# Variants of a minibinder against bacterial thioredoxin

Target, bacterial thioredoxin: MAESANVITLTDDNFEDEVIGADQPVLVDFWATWCGPCRQIAPIVEELADEYEGQAKIGKVDVDENPQTAQEYGVRSIPTLLFFKDGEAKEQVVGAAGKQPLKENLEALLGQPA

Starting binder: RRYEGLSFEEAARALMRRMRRLGHSAPQLRAFARKLARIGRLGPEVGARELRRLLAQPPRSPSEDYRALRRIERRAAAQ

The two are predicted to dock like this:
């Protein structure tokens, strides 16, 4: 299944520009092809990318193809989801998660309406 | 603090010292250092001028300063 056009493929070459330089919150999904639980969250990540288009960036890092980024952030198990704001990793979710906890983390970084 | 007359290398070091004093994370510092190295390779004269201008301003968020370095890199590459 092709991933959503709104999910950014993050690599060792573009991670800094796309995530550290972002002017929006960024959710980063660290995954690998051998990871069964990673497949469980993939459709959720795609839904969030479509839902938050223009408000937050959603990206995926294949840890086998991009070991420098995985090492930089100390990712030791997958799936791991990191939530970035202003170039800093603010929150981490380890393991397969439902949509609502991920959405709540994104909403917190968007500066929640009253 | 005056930044007039700094070479590119001096301005880059001053920026890195500022980022360290502000407590930025190791990944952020490495990202800045890599971007500065690219700017210096592409256009050190443009880079020095633009970095001196950036240093003269109060520090902004890490993402805002990183985007400023991206703009400087593009200008350095265009010469």
């Amino acid at each position: 299944m092709a991933e959503s056009a709104n999910v950014i493929t993050l690599t060792d070459d573009n991670f800094e520009d796309e995530v550290i330089g972002a002017d929006q919150p960024v959710l980063v999904d660290f995954w690998a092809t051998w990871c069964g639980p990673c497949r469980q969250i993939a459709p959720i990540v795609e839904e969030l990318a479509d839902e938050y288009e223009g408000q937050a960036k959603i990206g995926k890092v294949d840890v086998d193809e991009n070991p420098q980024t995985a090492q930089e952030y100390g990712v030791r198990s997958i799936p791991t989801l990191l939530f970035f704001k202003d170039g800093e990793a603010k929150e981490q979710v380890v393991g397969a998660a439902g949509k609502q906890p991920l959405k709540e983390n994104l909403e917190a970084l968007l500066g929640q309406p009253a | 603090r005056r930044y007039e007359g700094l070479s590119f290398e001096e301005a880059a070091r001053a920026l890195m010292r500022r980022m360290r004093r502000l407590g930025h994370s190791a990944p952020q510092l490495r990202a800045f250092a890599r971007k500065l190295a690219r700017i210096g390779r592409l256009g050190p004269e443009v880079g020095a001028r633009e970095l001196r201008r950036l240093l003269a301003q109060p520090p902004r968020s890490p993402s805002e300063d990183y985007r400023a370095l991206r703009r400087i890199e593009r200008r350095a590459a265009a010469q």

All structures and outcomes here were computed, not measured, and real binding may differ.

## Helices 2 and 4 of the binder

We began with A26->V/R67->Q/R70->K, and predicted binding was weaker than for the starting design, our first reference. On binder helix 4, R67 had hydrogen-bonded to the backbone of target G21 and A22 and rested against D23. The shorter glutamine reached only G21. Binder positions 26 and 70 kept their contacts, so the loss of arginine's reach at 67 was a plausible cause, though it was not tested alone.

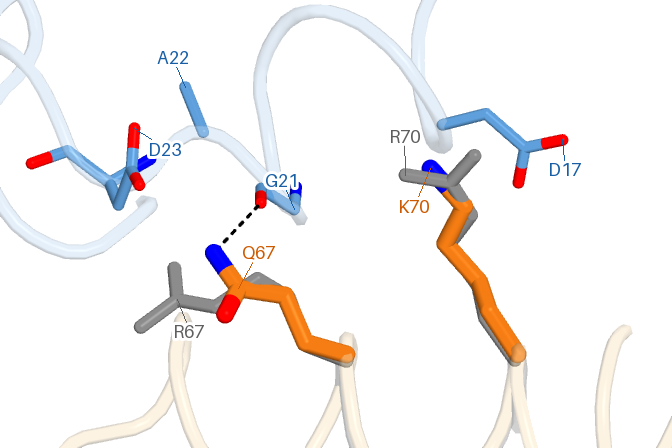
R67->Q and R70->K near target D17, G21, A22 and D23, with old side chains in gray, new ones in orange and target residues in blue. Only one of the repeated predictions is pictured each time, with dashes for its possible hydrogen bonds; the text counts only contacts that most of the models share.

Next came M16->E/A26->L/Q28->L/R53->E, and predicted binding was stronger. On binder helix 2, Q28 had hydrogen-bonded to the backbone of target G87. Leucine gave that up, stayed against target E88 and reached I20, a natural hydrophobic partner. Binder S25 gained hydrogen bonds to target E88, and binder S63 to the backbone of I20. Binder position 26 only grazed the target, while 16 and 53 made no lasting contact. No single mutation could take the credit, and all were carried into the new reference.

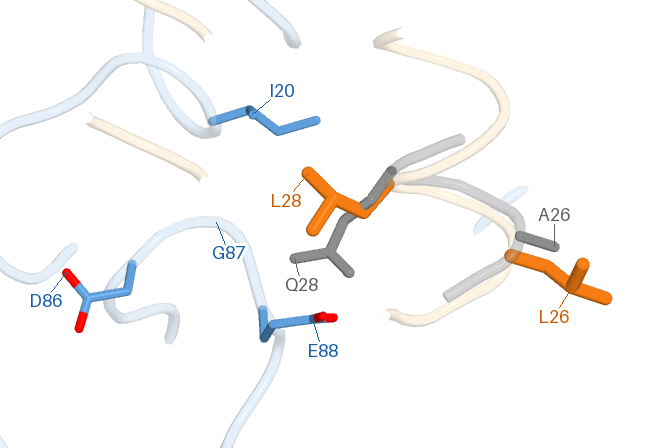
Q28->L and A26->L, shown with target I20, D86, G87 and E88.

## The serines and their neighbors

With S25->T/A31->N/S61->H, predicted binding became much weaker. In the binder's loops, S25 had hydrogen-bonded to target E88 and S61 had touched target D86, while A31 on helix 2 lay against target E16. Each replacement was larger, so crowding was possible, but the variant could not be placed reliably and offered no new contacts to inspect.

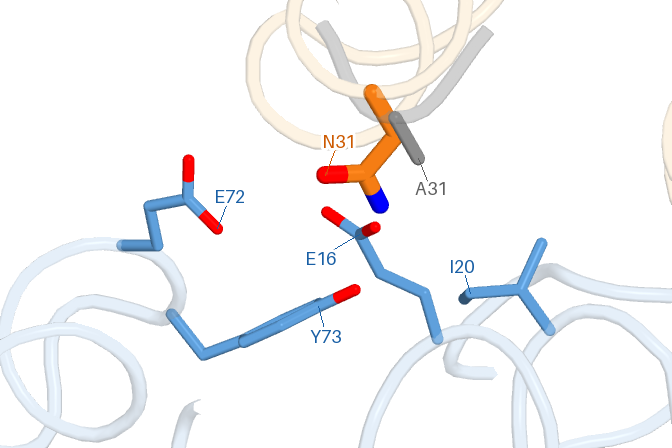
A31->N, shown with target E16, I20, E72 and Y73.

The single mutation S63->W left predicted binding far weaker. This serine on binder helix 4 had hydrogen-bonded to the target backbone at I20, A22 and G87, and had rested against D86. With tryptophan, no dependable complex emerged. A bulky ring probably could not fit where a small hydroxyl had come so close to the backbone.

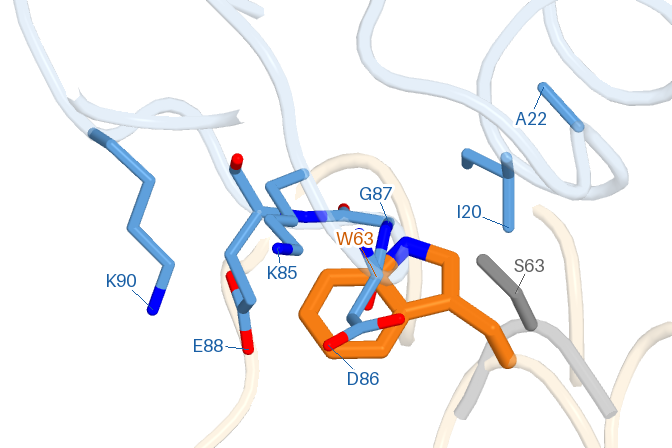
S63->W laid onto the reference pose, near target I20, A22, D86 and G87.

What about P27->H? Predicted binding was essentially unchanged. On binder helix 2, proline had leaned on target E72 and Y73. Histidine kept the Y73 contact and hydrogen-bonded to the side chain and backbone of E72. Perhaps those bonds merely replaced bonds to water. The reference kept its proline.

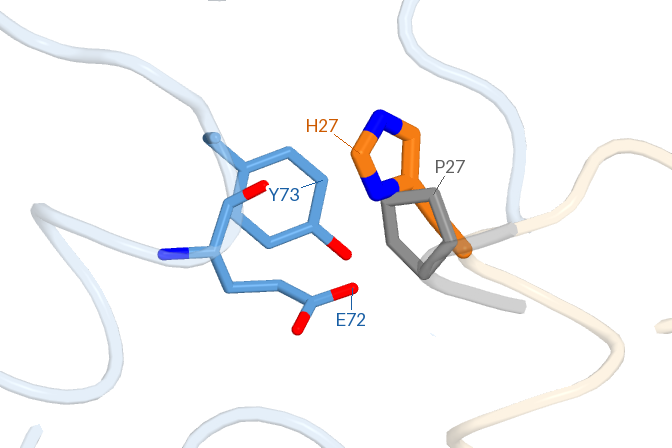
P27->H beside target E72 and Y73.

S25->F weakened predicted binding. The binder's serine had held target E88 through its backbone and its hydroxyl, whereas phenylalanine, which has no hydroxyl, only brushed target A89. The disturbance also seemed to spread: binder L28 lost touch with E88, and binder S63 lost its hydrogen bonds to target I20 and A22.

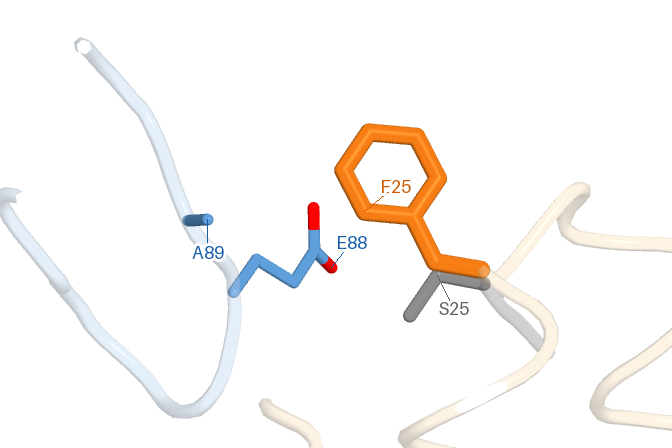
S25->F beside target E88 and A89.

## Around the target's loops and acidic side chains

For H24->K/K35->S/R67->Y, predicted binding was much weaker. Binder H24 had hardly met target E88, but binder K35 had formed a salt bridge with target D17, and R67 had held the target's G21 to D23 stretch. Removing these positive side chains from an acidic surface may have been costly, although without a trustworthy pose that remained a guess.

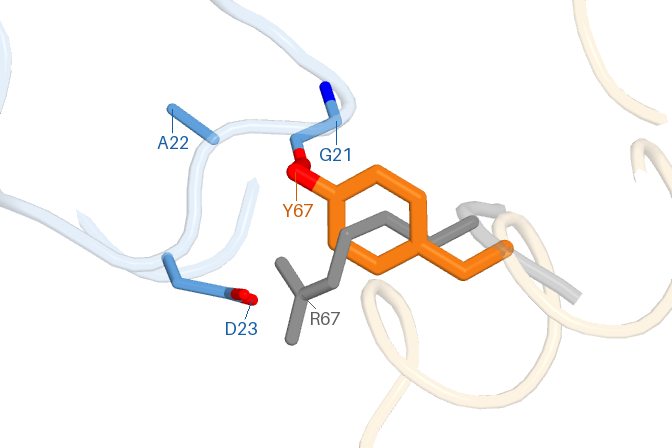
R67->Y, shown with target G21, A22 and D23.

The variant S25->D/R30->H/P62->Y was predicted to bind more weakly. Aspartate put a negative charge beside target E88, where serine had hydrogen-bonded, and histidine reduced the salt bridge with target E72 to a hydrogen bond and packing. There were gains too: binder Y62 lay against target D86 and E88, binder residues 61 to 63 hydrogen-bonded to D86, and R70 paired with target D17. Apparently these did not make up for the poorer charge matching at 25 and 30.

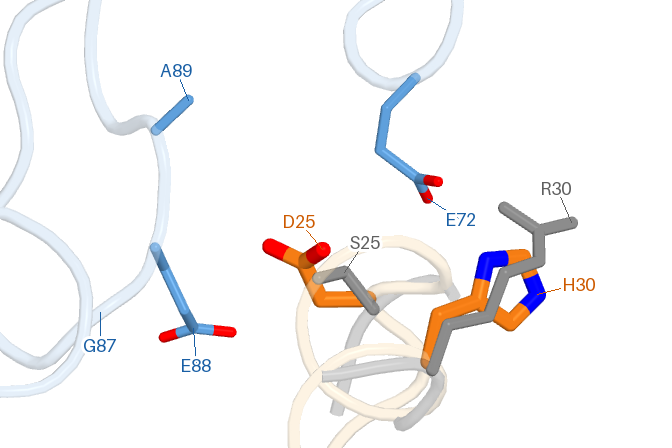
S25->D and R30->H near target E72, G87, E88 and A89.

L28->I/R67->K/R70->K left predicted binding about where it was. Isoleucine preserved the hydrophobic contact with target I20. Binder K67 traded hydrogen bonds to the target backbone for a salt bridge with D23, and K70 still touched target D17 but no longer bonded to its backbone. Binder S63 exchanged its hydrogen bonds for a backbone pairing with target D86, and binder E64 approached the like-charged D23. Gains and losses seemed to cancel, and the reference stood.

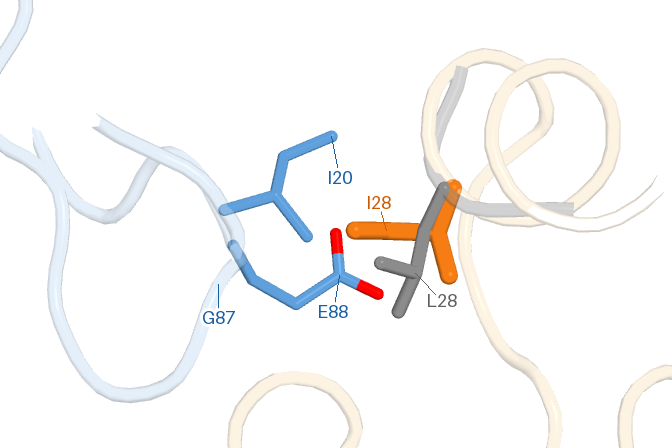
L28->I beside target I20, G87 and E88.

After S25->H/S63->W/R67->T, predicted binding was far weaker. All the original side chains had hydrogen-bonded to the target, and the variant found no convincing position. Tryptophan at 63 had already been very damaging alone, so we learned little about its companions.

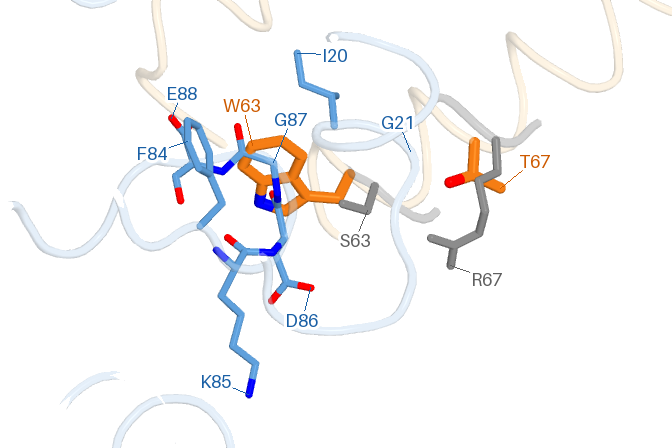
S63->W and R67->T laid onto the reference pose, near target I20, G21, D86 and G87.

## Facing target E16, D17 and I20

L28->R made predicted binding much weaker. Leucine had rested on target I20 and E88. Arginine still touched I20, hydrogen-bonded to the backbone of I20 and A22, and formed a salt bridge with target D86. But the binder shifted, its S25 losing the hydrogen bonds to target E88 and its P27 leaving target E72. The new bonds seem to have come at the expense of the overall fit.

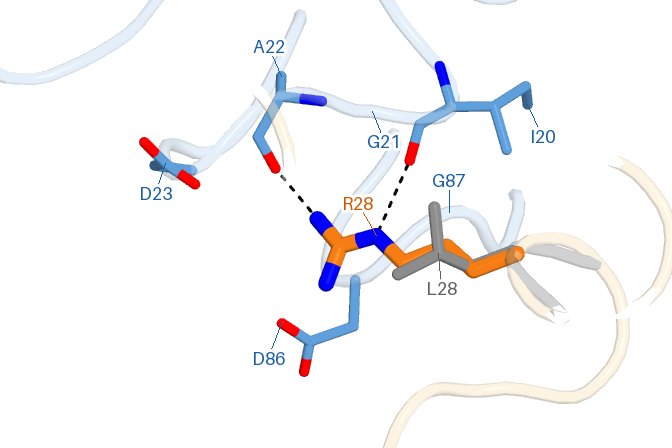
L28->R with the old binder laid onto the new pose, near target I20, A22 and D86.

Then came L26->R/R34->K/Y66->K, with far weaker predicted binding. Binder L26 had been marginal, but R34 had formed a salt bridge with target E16. On binder helix 4, Y66 had spread across target E16, D17, I20 and G21 and hydrogen-bonded to D17. A flexible lysine probably could not replace that ring, though no reliable structure was available to separate the effects.

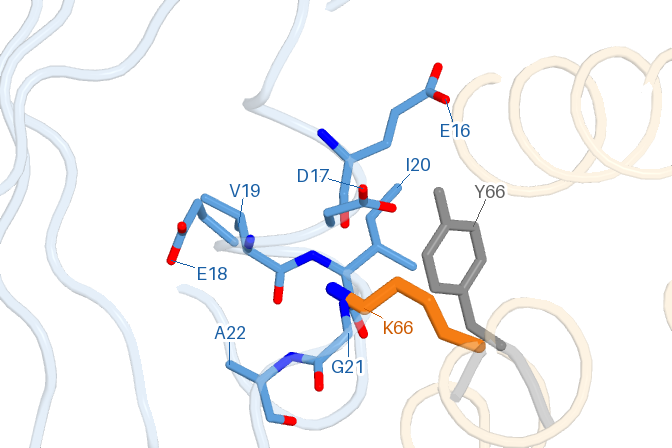
Y66->K laid onto the reference pose, near target E16, D17, I20 and G21.

P27->R/R34->N/S63->W was also expected to bind much more weakly. It replaced the proline lying on target E72 and Y73 and the arginine paired with target E16, and it gave no credible complex. Once again, the tryptophan could have been enough by itself.

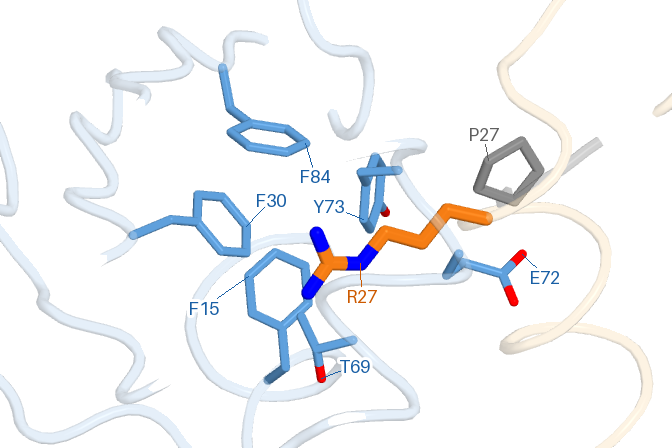
P27->R laid onto the reference pose, near target F15, E72 and Y73.

With A31->K alone, predicted binding was weaker. The alanine on binder helix 2 had touched only target E16, whereas lysine also reached F15, I20 and Y73 and formed a salt bridge with E72. These added contacts did not explain the result. One possibility was the cost of confining a long, charged side chain among hydrophobic neighbors.

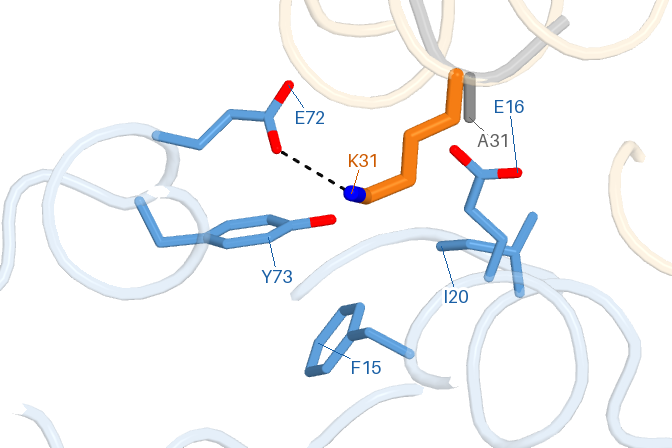
A31->K among target F15, E16, I20, E72 and Y73.

Y66->E greatly weakened predicted binding. The tyrosine had covered the target helix from E16 to G21, and with glutamate the binder could not be placed with any certainty. Glutamate would bring negative charge toward target E16 and D17. Since the variant with lysine here had also fared badly, loss of the ring may have mattered as well as charge.

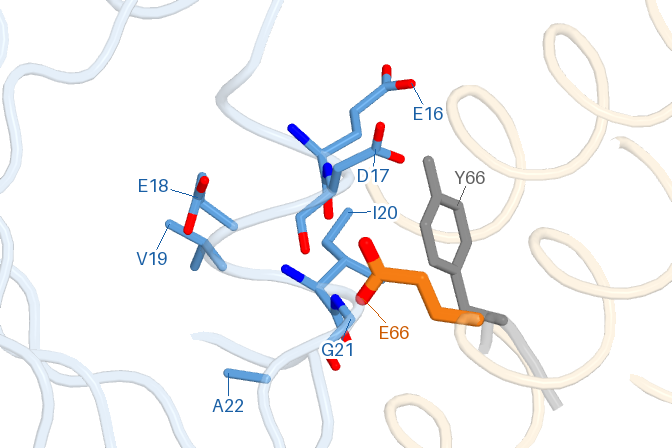
Y66->E laid onto the reference pose, near target E16, D17, I20 and G21.

K35->H strengthened predicted binding. This residue on binder helix 2 gave up its salt bridge with target D17 and hydrogen-bonded to E16 instead. Binder R70 switched from bonding with the backbone of D17 to a salt bridge with that residue, while R67 lost touch with target D23. D17 thus kept a positive partner, which may have helped, although the contacts did not clearly account for the gain. This variant became the reference.

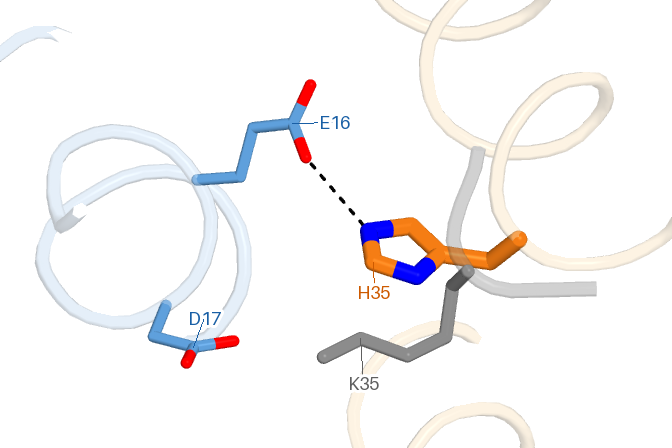
K35->H beside target E16 and D17.

From there, L28->Y/H35->K/R70->M gave stronger predicted binding. Tyrosine kept the contact with target I20, though not E88. The restored lysine paired with target D17 again, and methionine lay against D17 in place of arginine's salt bridge. Binder R67 regained target D23, S63 traded its earlier hydrogen bonds for a backbone pairing with target D86, and binder E73 came near the like-charged D17. Which mutation mattered most was unresolved, and all were carried forward.

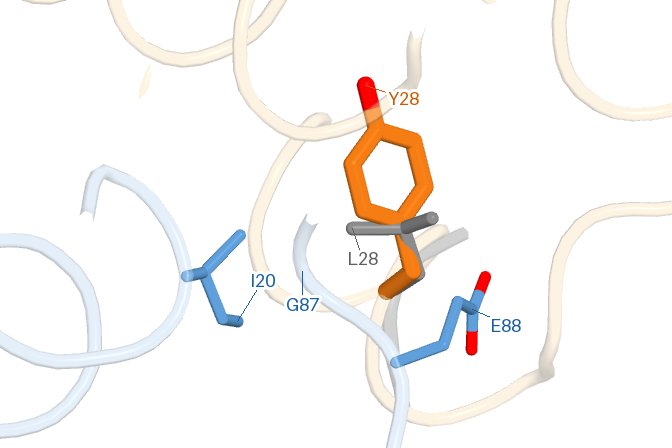
L28->Y beside target I20, G87 and E88.

## The whole interface

That variant was the best overall, with far stronger predicted binding than the start, from which it differed by M16->E/A26->L/Q28->Y/R53->E/R70->M.

Final binder: RRYEGLSFEEAARALERRMRRLGHSLPYLRAFARKLARIGRLGPEVGARELRELLAQPPRSPSEDYRALMRIERRAAAQ

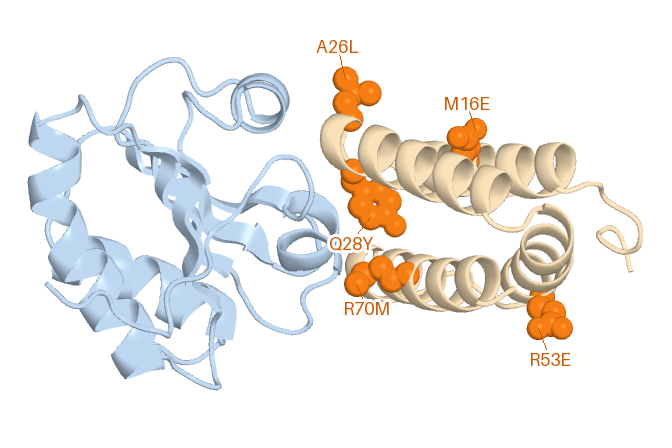
The final complex, with the target in pale blue, the binder in pale orange and side chains that differ from the start as orange spheres.

So what did this target want? The predictions favored hydrophobic cover for target I20, supplied by binder Y66 and by leucine, isoleucine or tyrosine at 28. Around it, they favored partners for the target's acidic side chains: binder R30 for E72, R34 for E16 and E72, and either histidine at 35 for E16 or lysine there for D17. Binder position 67 suited a long, positive side chain, whereas 70 did not need a charge in the best design, and 27 accepted proline or histidine.

The predictions also favored small binder residues where the proteins came closest: serine at 25 for target E88, alanine at 31, and serine at 63 against the target backbone. They argued against bulk at those sites, negative charge at 25 or 66, and arginine at 28, even when such changes brought new contacts.